The target is the L7Ae/L30e/S12e/Gadd45 family ribosomal protein from Traorella massiliensis.

Target sequence: MDRIYSLIGLAMRARKVVSGEELLEAIRKRRVSLVIVSEDASENTKKRYSDKCSFYGVDLIMIDSSVKLNQAIGKTNRMAVGICDEGLKKSIMKCWKG

Starting nanobody, numbered sequentially along the chain: QVQLVESGGGLVQAGGSLKVSCAASGRSFSDLTIAWFRQAPGKEREFVSGINFSGITFYADSVKGRFTISRDNTKNTVSLQMDSLKPEDTAVYYCAALRGGLTRATLLKYMQYWGQGTQVTVSS

The predicted pose of the binder on its target:
């Protein structure tokens, strides 16, 4: 699990991460290859991203810590991010699967 | 870690009904997407039906209208009601889970947890 946060940090440094208020629009416009949601997020937040990702055909995974997520991308209060690169998505999903 | 245990498999006549259940234990059930796959002898494992953590259901075309998936978050179970069974439905049925919501193209490849399987046999 900690290796996944290193990969998210790499994606951020490569400018392949979207977060915050732009994320839902990026999902709708299919600019996002993978959505990552923290398990700490509220049930309403998880449902909102699940519904949007299901509708627009975007894979969504959960990770265990919003604190580590925010540390990896240099932000605060982010419960979800989008990965905008197919290769980084595959690396992240392989690590996330275990 | 999540553990999955299937139950309810058996022998049934064509046209009959059977209910299989998947009990999940370990990390939070409410974050799991759970799906059923099946594998007949000599064939590849195939998707049957799934229900994501927010309650959205999806079905393979071959089972639409005959199978119904449901979840019970208080009992930490997902059930598959199988009606109008055909000999072609004979297979080992596997429960699988992941923490997320994947598209059908990625589901089988990235399932995180698998049950041991339960045999369903439909006699003609």
């Amino acid at each position: 699990m900690d290796r996944i946060y290193s990969l998210i940090g790499l994606a951020m440094r490569a400018r392949k991460v979207v977060s915050g208020e732009e994320l839902l629009e990026a999902i709708r416009k299919r600019r996002v290859s993978l959505v990552i949601v923290s398990e700490d997020a509220s049930e309403n937040t998880k449902k909102r991203y699940s519904d949007k990702c299901s509708f627009y055909g975007v894979d969504l995974i959960m990770i265990d810590s919003s604190v580590k997520l925010n540390q990896a991308i240099g932000k605060t209060n982010r419960m979800a991010v989008g990965i905008c690169d197919e290769g980084l998505k595959k690396s992240i999903m392989k690590c996330w699967k275990g | 870690q999540v553990q999955l245990v299937e139950s309810g498999g058996g022998l049934v006549q064509a046209g009959g009904s059977l209910k299989v259940s998947c009990a999940a234990s370990g990390r939070s059930f409410s974050d799991l997407t759970i799906a059923w796959f099946r594998q007949a002898p000599g064939k590849e494992r195939e998707f049957v039906s799934g229900i994501n953590f927010s309650g959205i259901t999806f079905y393979a075309d071959s089972v639409k209208g005959r199978f119904t998936i449901s979840r019970d978050n208080t009992k930490n179970t997902v059930s598959l009601q199988m009606d109008s069974l055909k000999p072609e439905d004979t297979a080992v049925y596997y429960c699988a889970a992941l923490r997320g919501g994947l598209t059908r193209a990625t589901l089988l490849k990235y399932m995180q947890y698998w049950g041991q399987g339960t045999q369903v046999t439909v006699s003609s």

All structures and binding effects here are predicted by computation, and none was measured in an experiment.

What happens when the starting binder takes S54W in CDR2 and Q112K in CDR3? The variant ranks far worse. The binder's S54 hydrogen-bonds to target S50 and rests against K47, whereas tryptophan only leans on S50. K112 gives up glutamine's hydrogen bond to the backbone of target W96 and shifts toward K97 and G98. Either lost bond could matter, and the starting design remains the current lead.

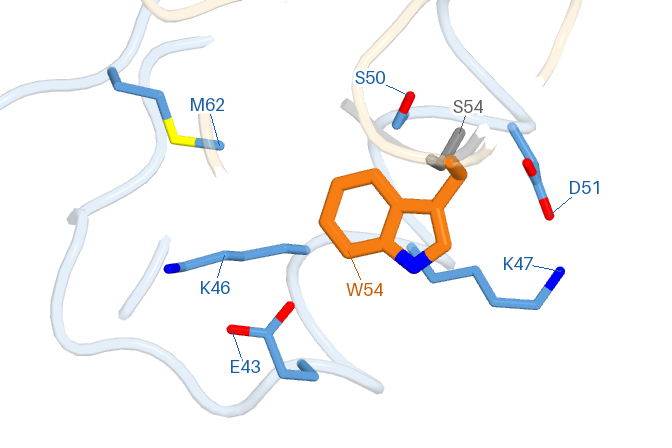
S54W near target K47, S50 and D51, with the old side chain in gray, the new one in orange and target residues in blue. Only one of the repeated predictions is pictured each time, with dashes for its possible hydrogen bonds; the discussion ignores those that don't recur across predictions.

How do R27K in CDR1 and G100D in CDR3 fare? They score far below the current lead, and the variant cannot be placed reliably on the target. In the lead, binder R27 forms a salt bridge with target E39, and G100 just grazes the target strand from L60 to M62. Lysine keeps the positive charge, so an aspartate crowding that hydrophobic strand is the likelier problem, though the edits are not separated.

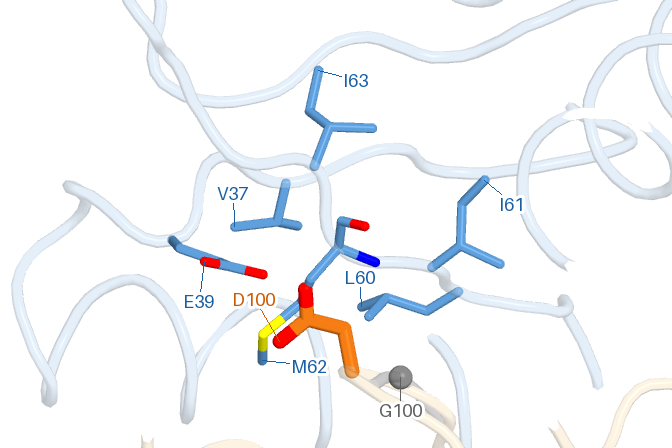
G100D, overlaid on the lead's pose, beside target L60, I61 and M62.

What does G101S in CDR3 do by itself? It is predicted to be beneficial and becomes the current lead. Serine keeps glycine's backbone hydrogen bond to target L60, while the binder's S54 gains a hydrogen bond to target D51. The new side chain adds no contact of its own, so perhaps it helps by making the loop less flexible.

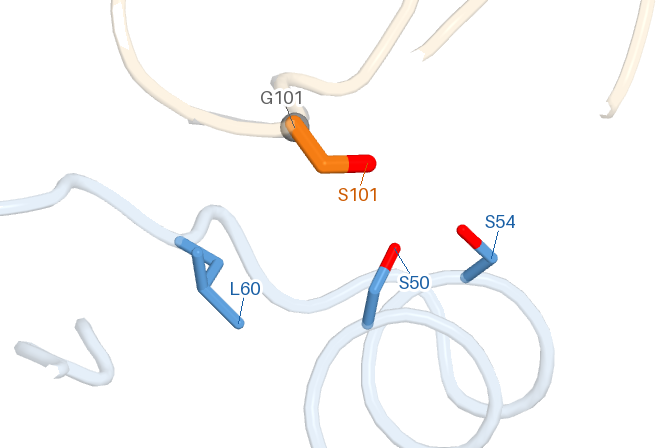
G101S with target S50, S54 and L60.

Where does G100D with Y110S, both in CDR3, leave the design? It comes out far behind in the prediction, with no dependable binding pose. Serine removes a ring that lies against M93 and K97 in the target's last helix. G100D has now accompanied the same result with different partners, which suggests that the strand leaves little room for a charged side chain there.

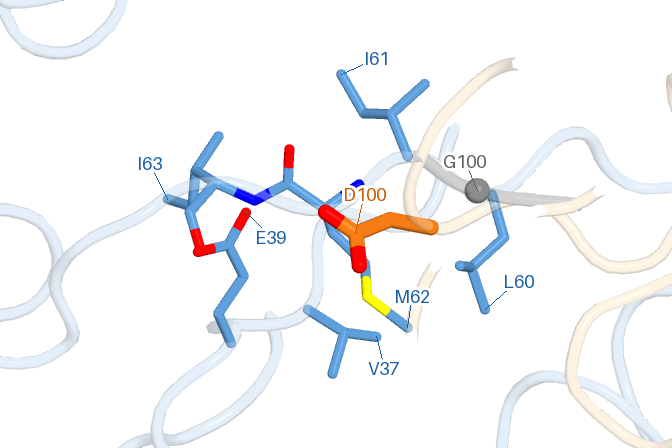
G100D, overlaid on the lead's pose, near target E39, I61 and M62.

What about D31G in CDR1 together with S101R? The pair is expected to hurt badly. Glycine abandons the binder's salt bridge to target K46 and its packing on M62. R101 keeps the backbone bond to L60 and adds hydrogen bonds to the target's S54 and the backbone of C53 and V58, but the binder's own S54 loses its bond to D51. The new bonds apparently do not offset the losses.

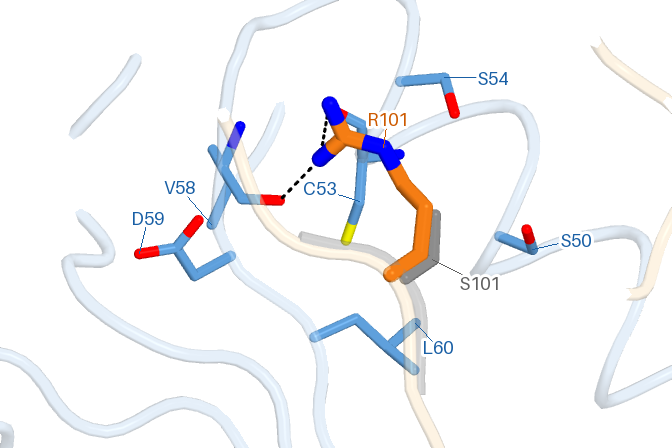
S101R among target C53, S54, V58 and L60.

How does CDR3 take L102F and T106N? This variant ranks worse than the current lead. Phenylalanine keeps leucine's contacts with target D59 and M93 and extends to I61 and W96. N106 still hydrogen-bonds to D59 but no longer packs against it, and binder Y110 loses touch with target K97. The larger ring may unsettle its neighbors, or threonine's methyl group may be missed.

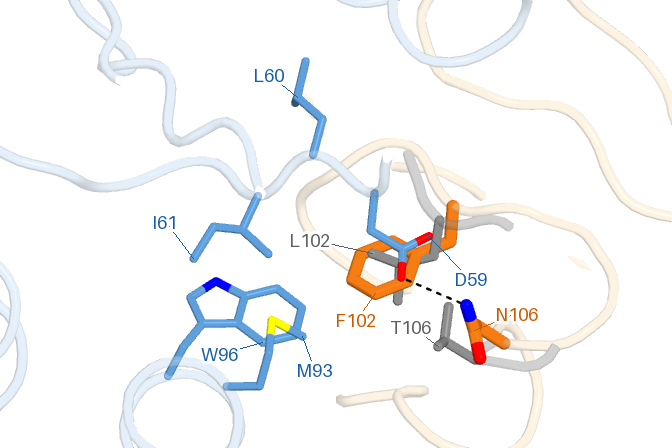
L102F and T106N with target D59, I61, M93 and W96.

What follows from Y110N and Q112V, near the end of CDR3? The design scores below the current lead. N110 retains target M93 but loses K97. Valine cannot make glutamine's side-chain hydrogen bond to the W96 backbone, and it moves toward K97 and G98, as lysine did. Binder R99 picks up bonds to target G98 while binder K109 loses its bond to K97, so the fit around the target's tail seems to shift unfavorably.

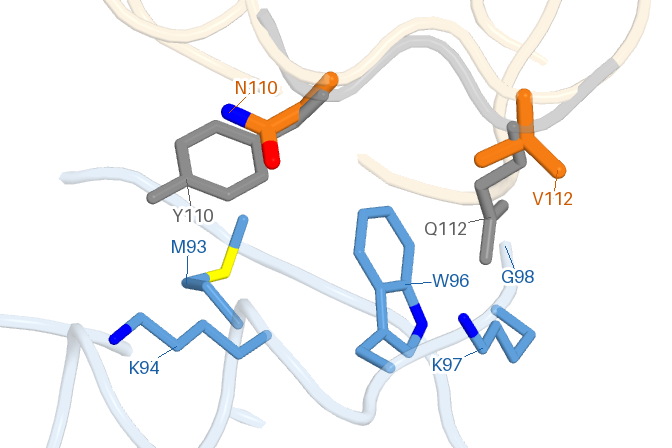
Y110N and Q112V beside target M93, W96, K97 and G98.

Suppose the edits are R27L in CDR1 and N52F in CDR2: what then? The variant falls far behind in the prediction, and its position on the target is uncertain. Leucine cannot form arginine's salt bridge with target E39. The binder's N52 lies at the edge of contact with target S50 and S54, where a bulky ring may fit poorly. Either edit could be responsible.

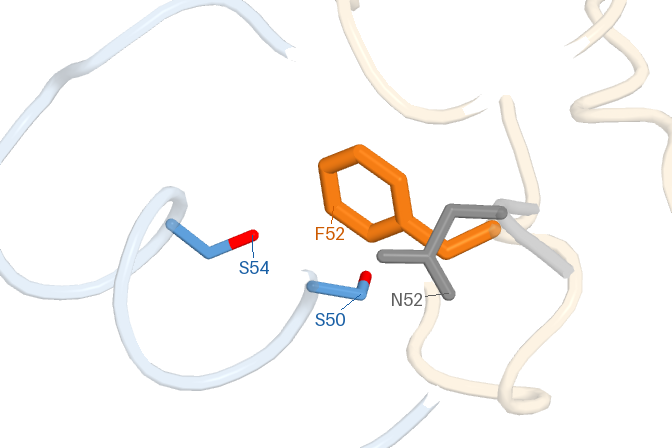
N52F, overlaid on the lead's pose, next to target S50 and S54.

What is the effect of R99L and K109E in CDR3? Together they are predicted to be neutral, and the lead is unchanged. L99 loses the salt bridge to target E39 but keeps the backbone pairing with M62. E109 still hydrogen-bonds to K97 through its backbone, despite the reversed charge. These binder positions seem to depend more on main chain than on charge, unless the edits offset each other.

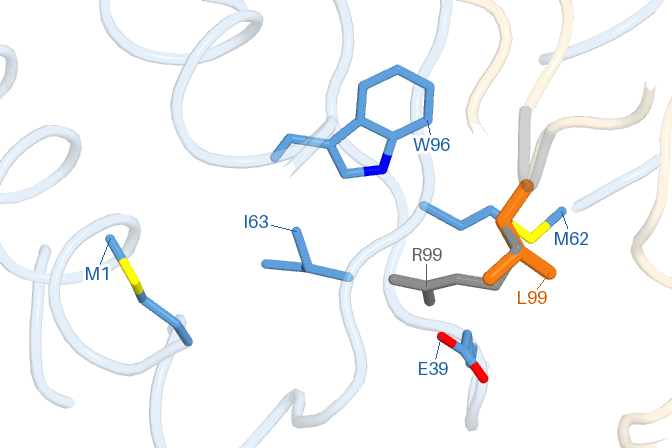
R99L with target E39, M62 and W96.

How does Y110I do on its own? It ranks far worse. The binder's tyrosine covers target M93 and K97, while isoleucine leaves both and touches W96 instead. Hydrophobicity alone therefore seems insufficient. A broad ring can lie across methionine and the carbon chain of lysine in a way that a short, branched side chain probably cannot.

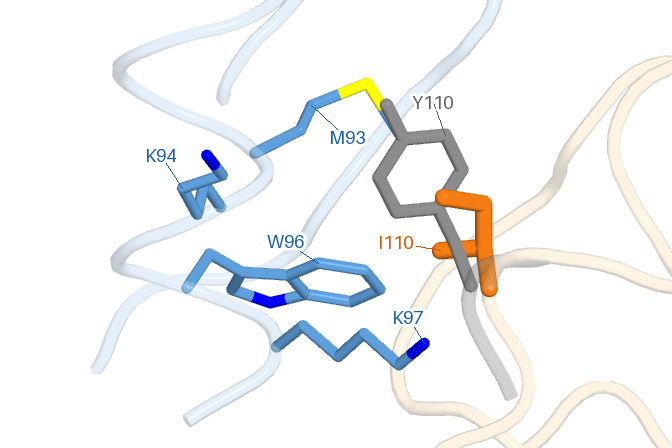
Y110I near target M93, W96 and K97.

And what of Y110W, combined with F58N in CDR2? The pair comes out ahead in the prediction, and both edits enter the current lead. The binder's tryptophan keeps target M93 and K97 and adds K94, covering more of the helix. Binder position 58 makes no lasting contact with either side chain. The larger ring is the visible explanation, but an indirect contribution from N58 cannot be excluded.

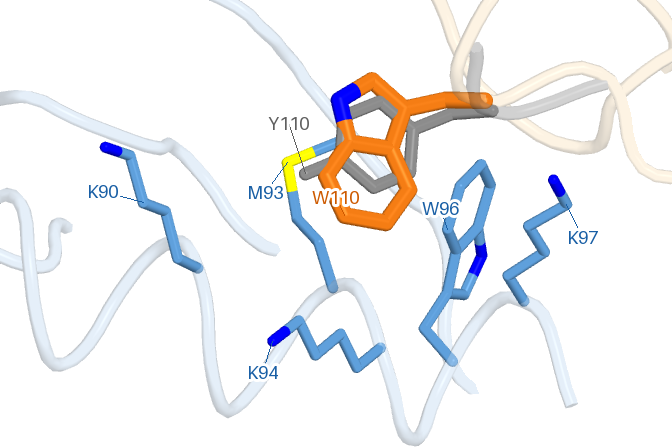
Y110W against target M93, K94 and K97.

What does F53W in CDR2 bring? It is predicted to be strongly deleterious. The binder's F53 nestles between helix residues K46 and S50 and strand residues L60 and M62 of the target. Tryptophan loses K46, and its binder neighbors suffer too: N52 loses its hydrogen bond to S50, S54 leaves K47, and I56 leaves D51. The site seems sized for phenylalanine, with the larger ring displacing the loop.

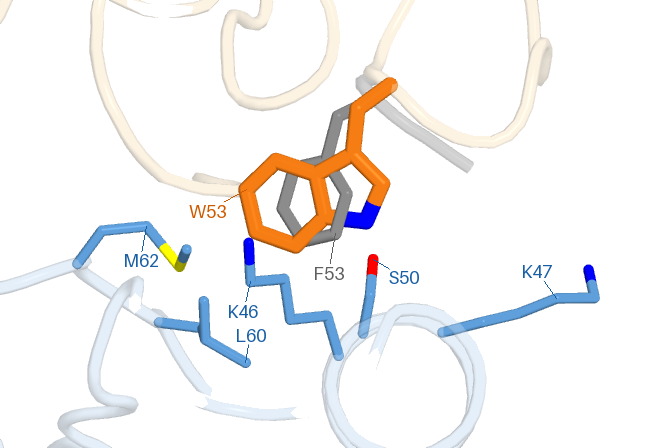
F53W among target K46, S50, L60 and M62.

How do L102T and T106S compare with the current lead? They score level with it and are not kept. The binder's T102 stays on target D59 but loses M93, S106 hardly reaches D59, and binder T103 drops a hydrogen bond to that aspartate. The contacts do not explain why these losses cost so little.

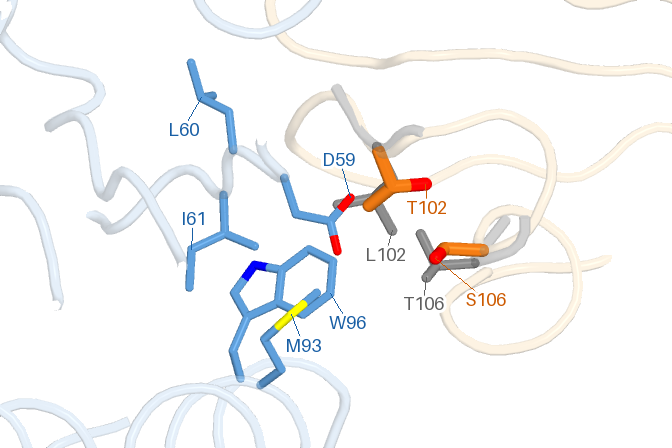
L102T and T106S with target D59 and M93.

Where does S101M land? It ranks about the same, so serine stays. Methionine preserves the backbone bond to target L60 and adds packing on the target's S50, C53 and S54. Meanwhile the binder's CDR2 loses its N52 bond to S50 and its contacts with K46 and K47. The gain and the loss plausibly cancel.

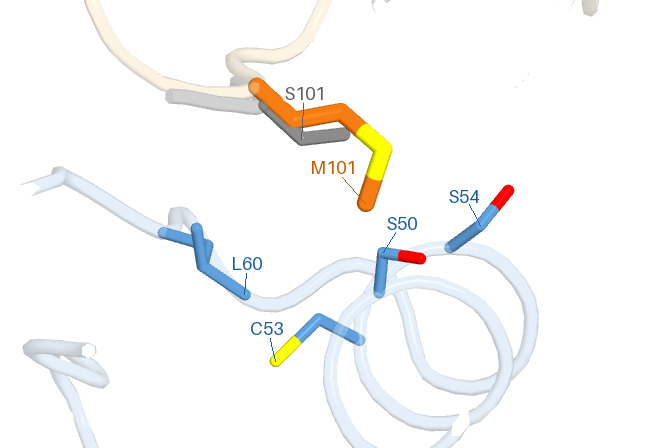
S101M beside target S50, C53, S54 and L60.

What comes of D31N in CDR1 with L98F in CDR3? The variant scores above the current lead and replaces it. N31 trades the salt bridge with target K46 for a hydrogen bond and still packs on M62. It also sheds a negative charge that, in the starting design, sat near target E39 and E43. F98 extends leucine's contact with W96 to I61 and M93, covering a hydrophobic patch between strand and helix. Both changes make chemical sense, and neither can be credited alone.

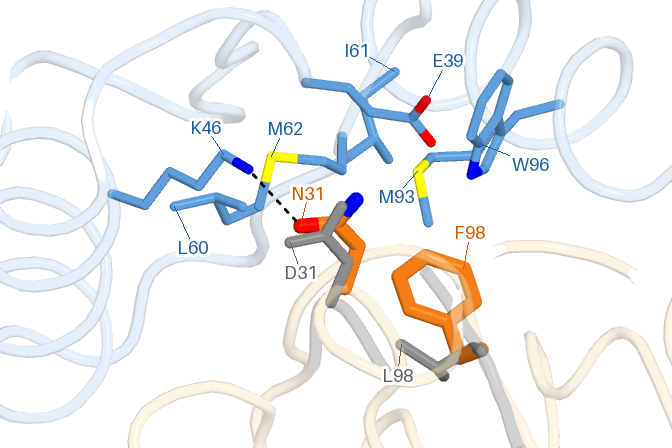
D31N and L98F with target K46, I61, M62, M93 and W96.

How does the design respond to R99W? This edit is expected to hurt greatly. The binder's tryptophan keeps the backbone pairing with target M62 and spreads over E39, I63, D64, W96 and G98. However, the E39 salt bridge and a hydrogen bond to W96 disappear, and binder W110 loses target K97. Leucine also lacked the salt bridge and was tolerated alongside K109E, so the ring's bulk is the more likely cause.

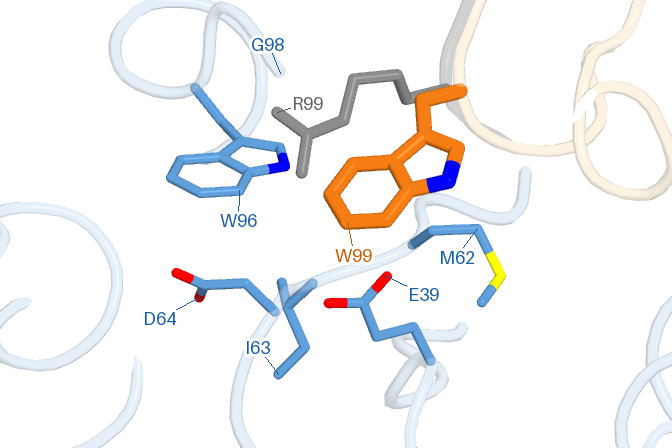
R99W among target E39, M62, D64 and W96.

What do T106S and W110Y do together? They come out even in the prediction, leaving the lead as it is. The binder's S106 keeps the hydrogen bond to target D59 without threonine's packing, and Y110 holds M93 but not K94 or K97. Tyrosine appears adequate in this setting, which cautions against crediting the earlier gain entirely to tryptophan.

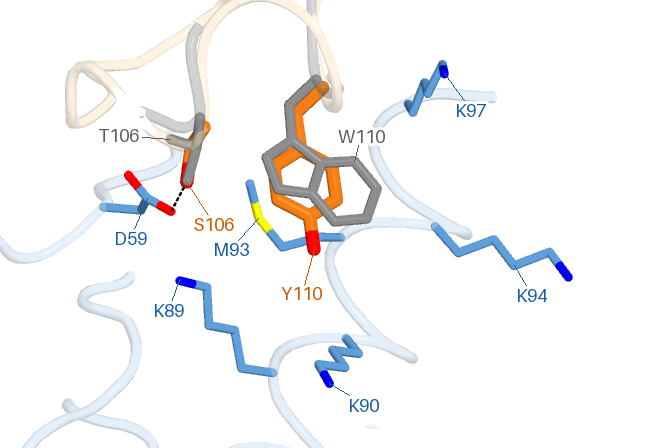
W110Y and T106S with target D59, M93, K94 and K97.

The best design overall carries D31N, F58N, L98F, G101S and Y110W. It ranks far better than the start, and its interface is predicted with confidence.

Final sequence: QVQLVESGGGLVQAGGSLKVSCAASGRSFSNLTIAWFRQAPGKEREFVSGINFSGITNYADSVKGRFTISRDNTKNTVSLQMDSLKPEDTAVYYCAAFRGSLTRATLLKWMQYWGQGTQVTVSS

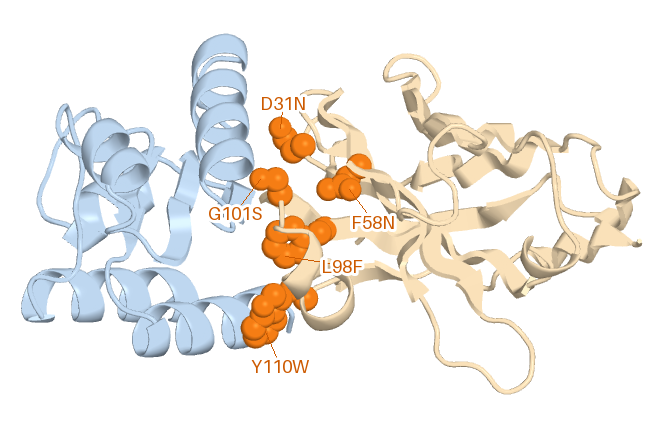
The whole final complex, with the target in pale blue, the binder in pale orange and the side chains that differ from the start as orange spheres.

So what does this target want from a binder? The predictions favor a CDR3 that pairs its backbone at positions 99 and 101 with target M62 and L60. Between them, glycine at 100 is the safe choice, and at 101 serine or methionine serves. The best design surrounds target D59 with L102, T103 and T106, though smaller side chains at 102 and 106 are tolerated. On the target's last helix, the predictions favor tryptophan or tyrosine at binder position 110 over M93, and are consistent with F98 on the I61, M93 and W96 patch and Q112 bonding to the W96 backbone.

Around target K46, S50 and D51, they favor phenylalanine at binder position 53, flanked by the small polar N52 and S54. The best design also has a neutral hydrogen-bonding residue at 31 and keeps R27 facing target E39. The clearest things to avoid are tryptophan at 53 or 99 and isoleucine at 110. Aspartate at 100 also looks poor, though it appears only in paired edits. Added bulk is favored only where it seems to leave the neighboring contacts largely in place.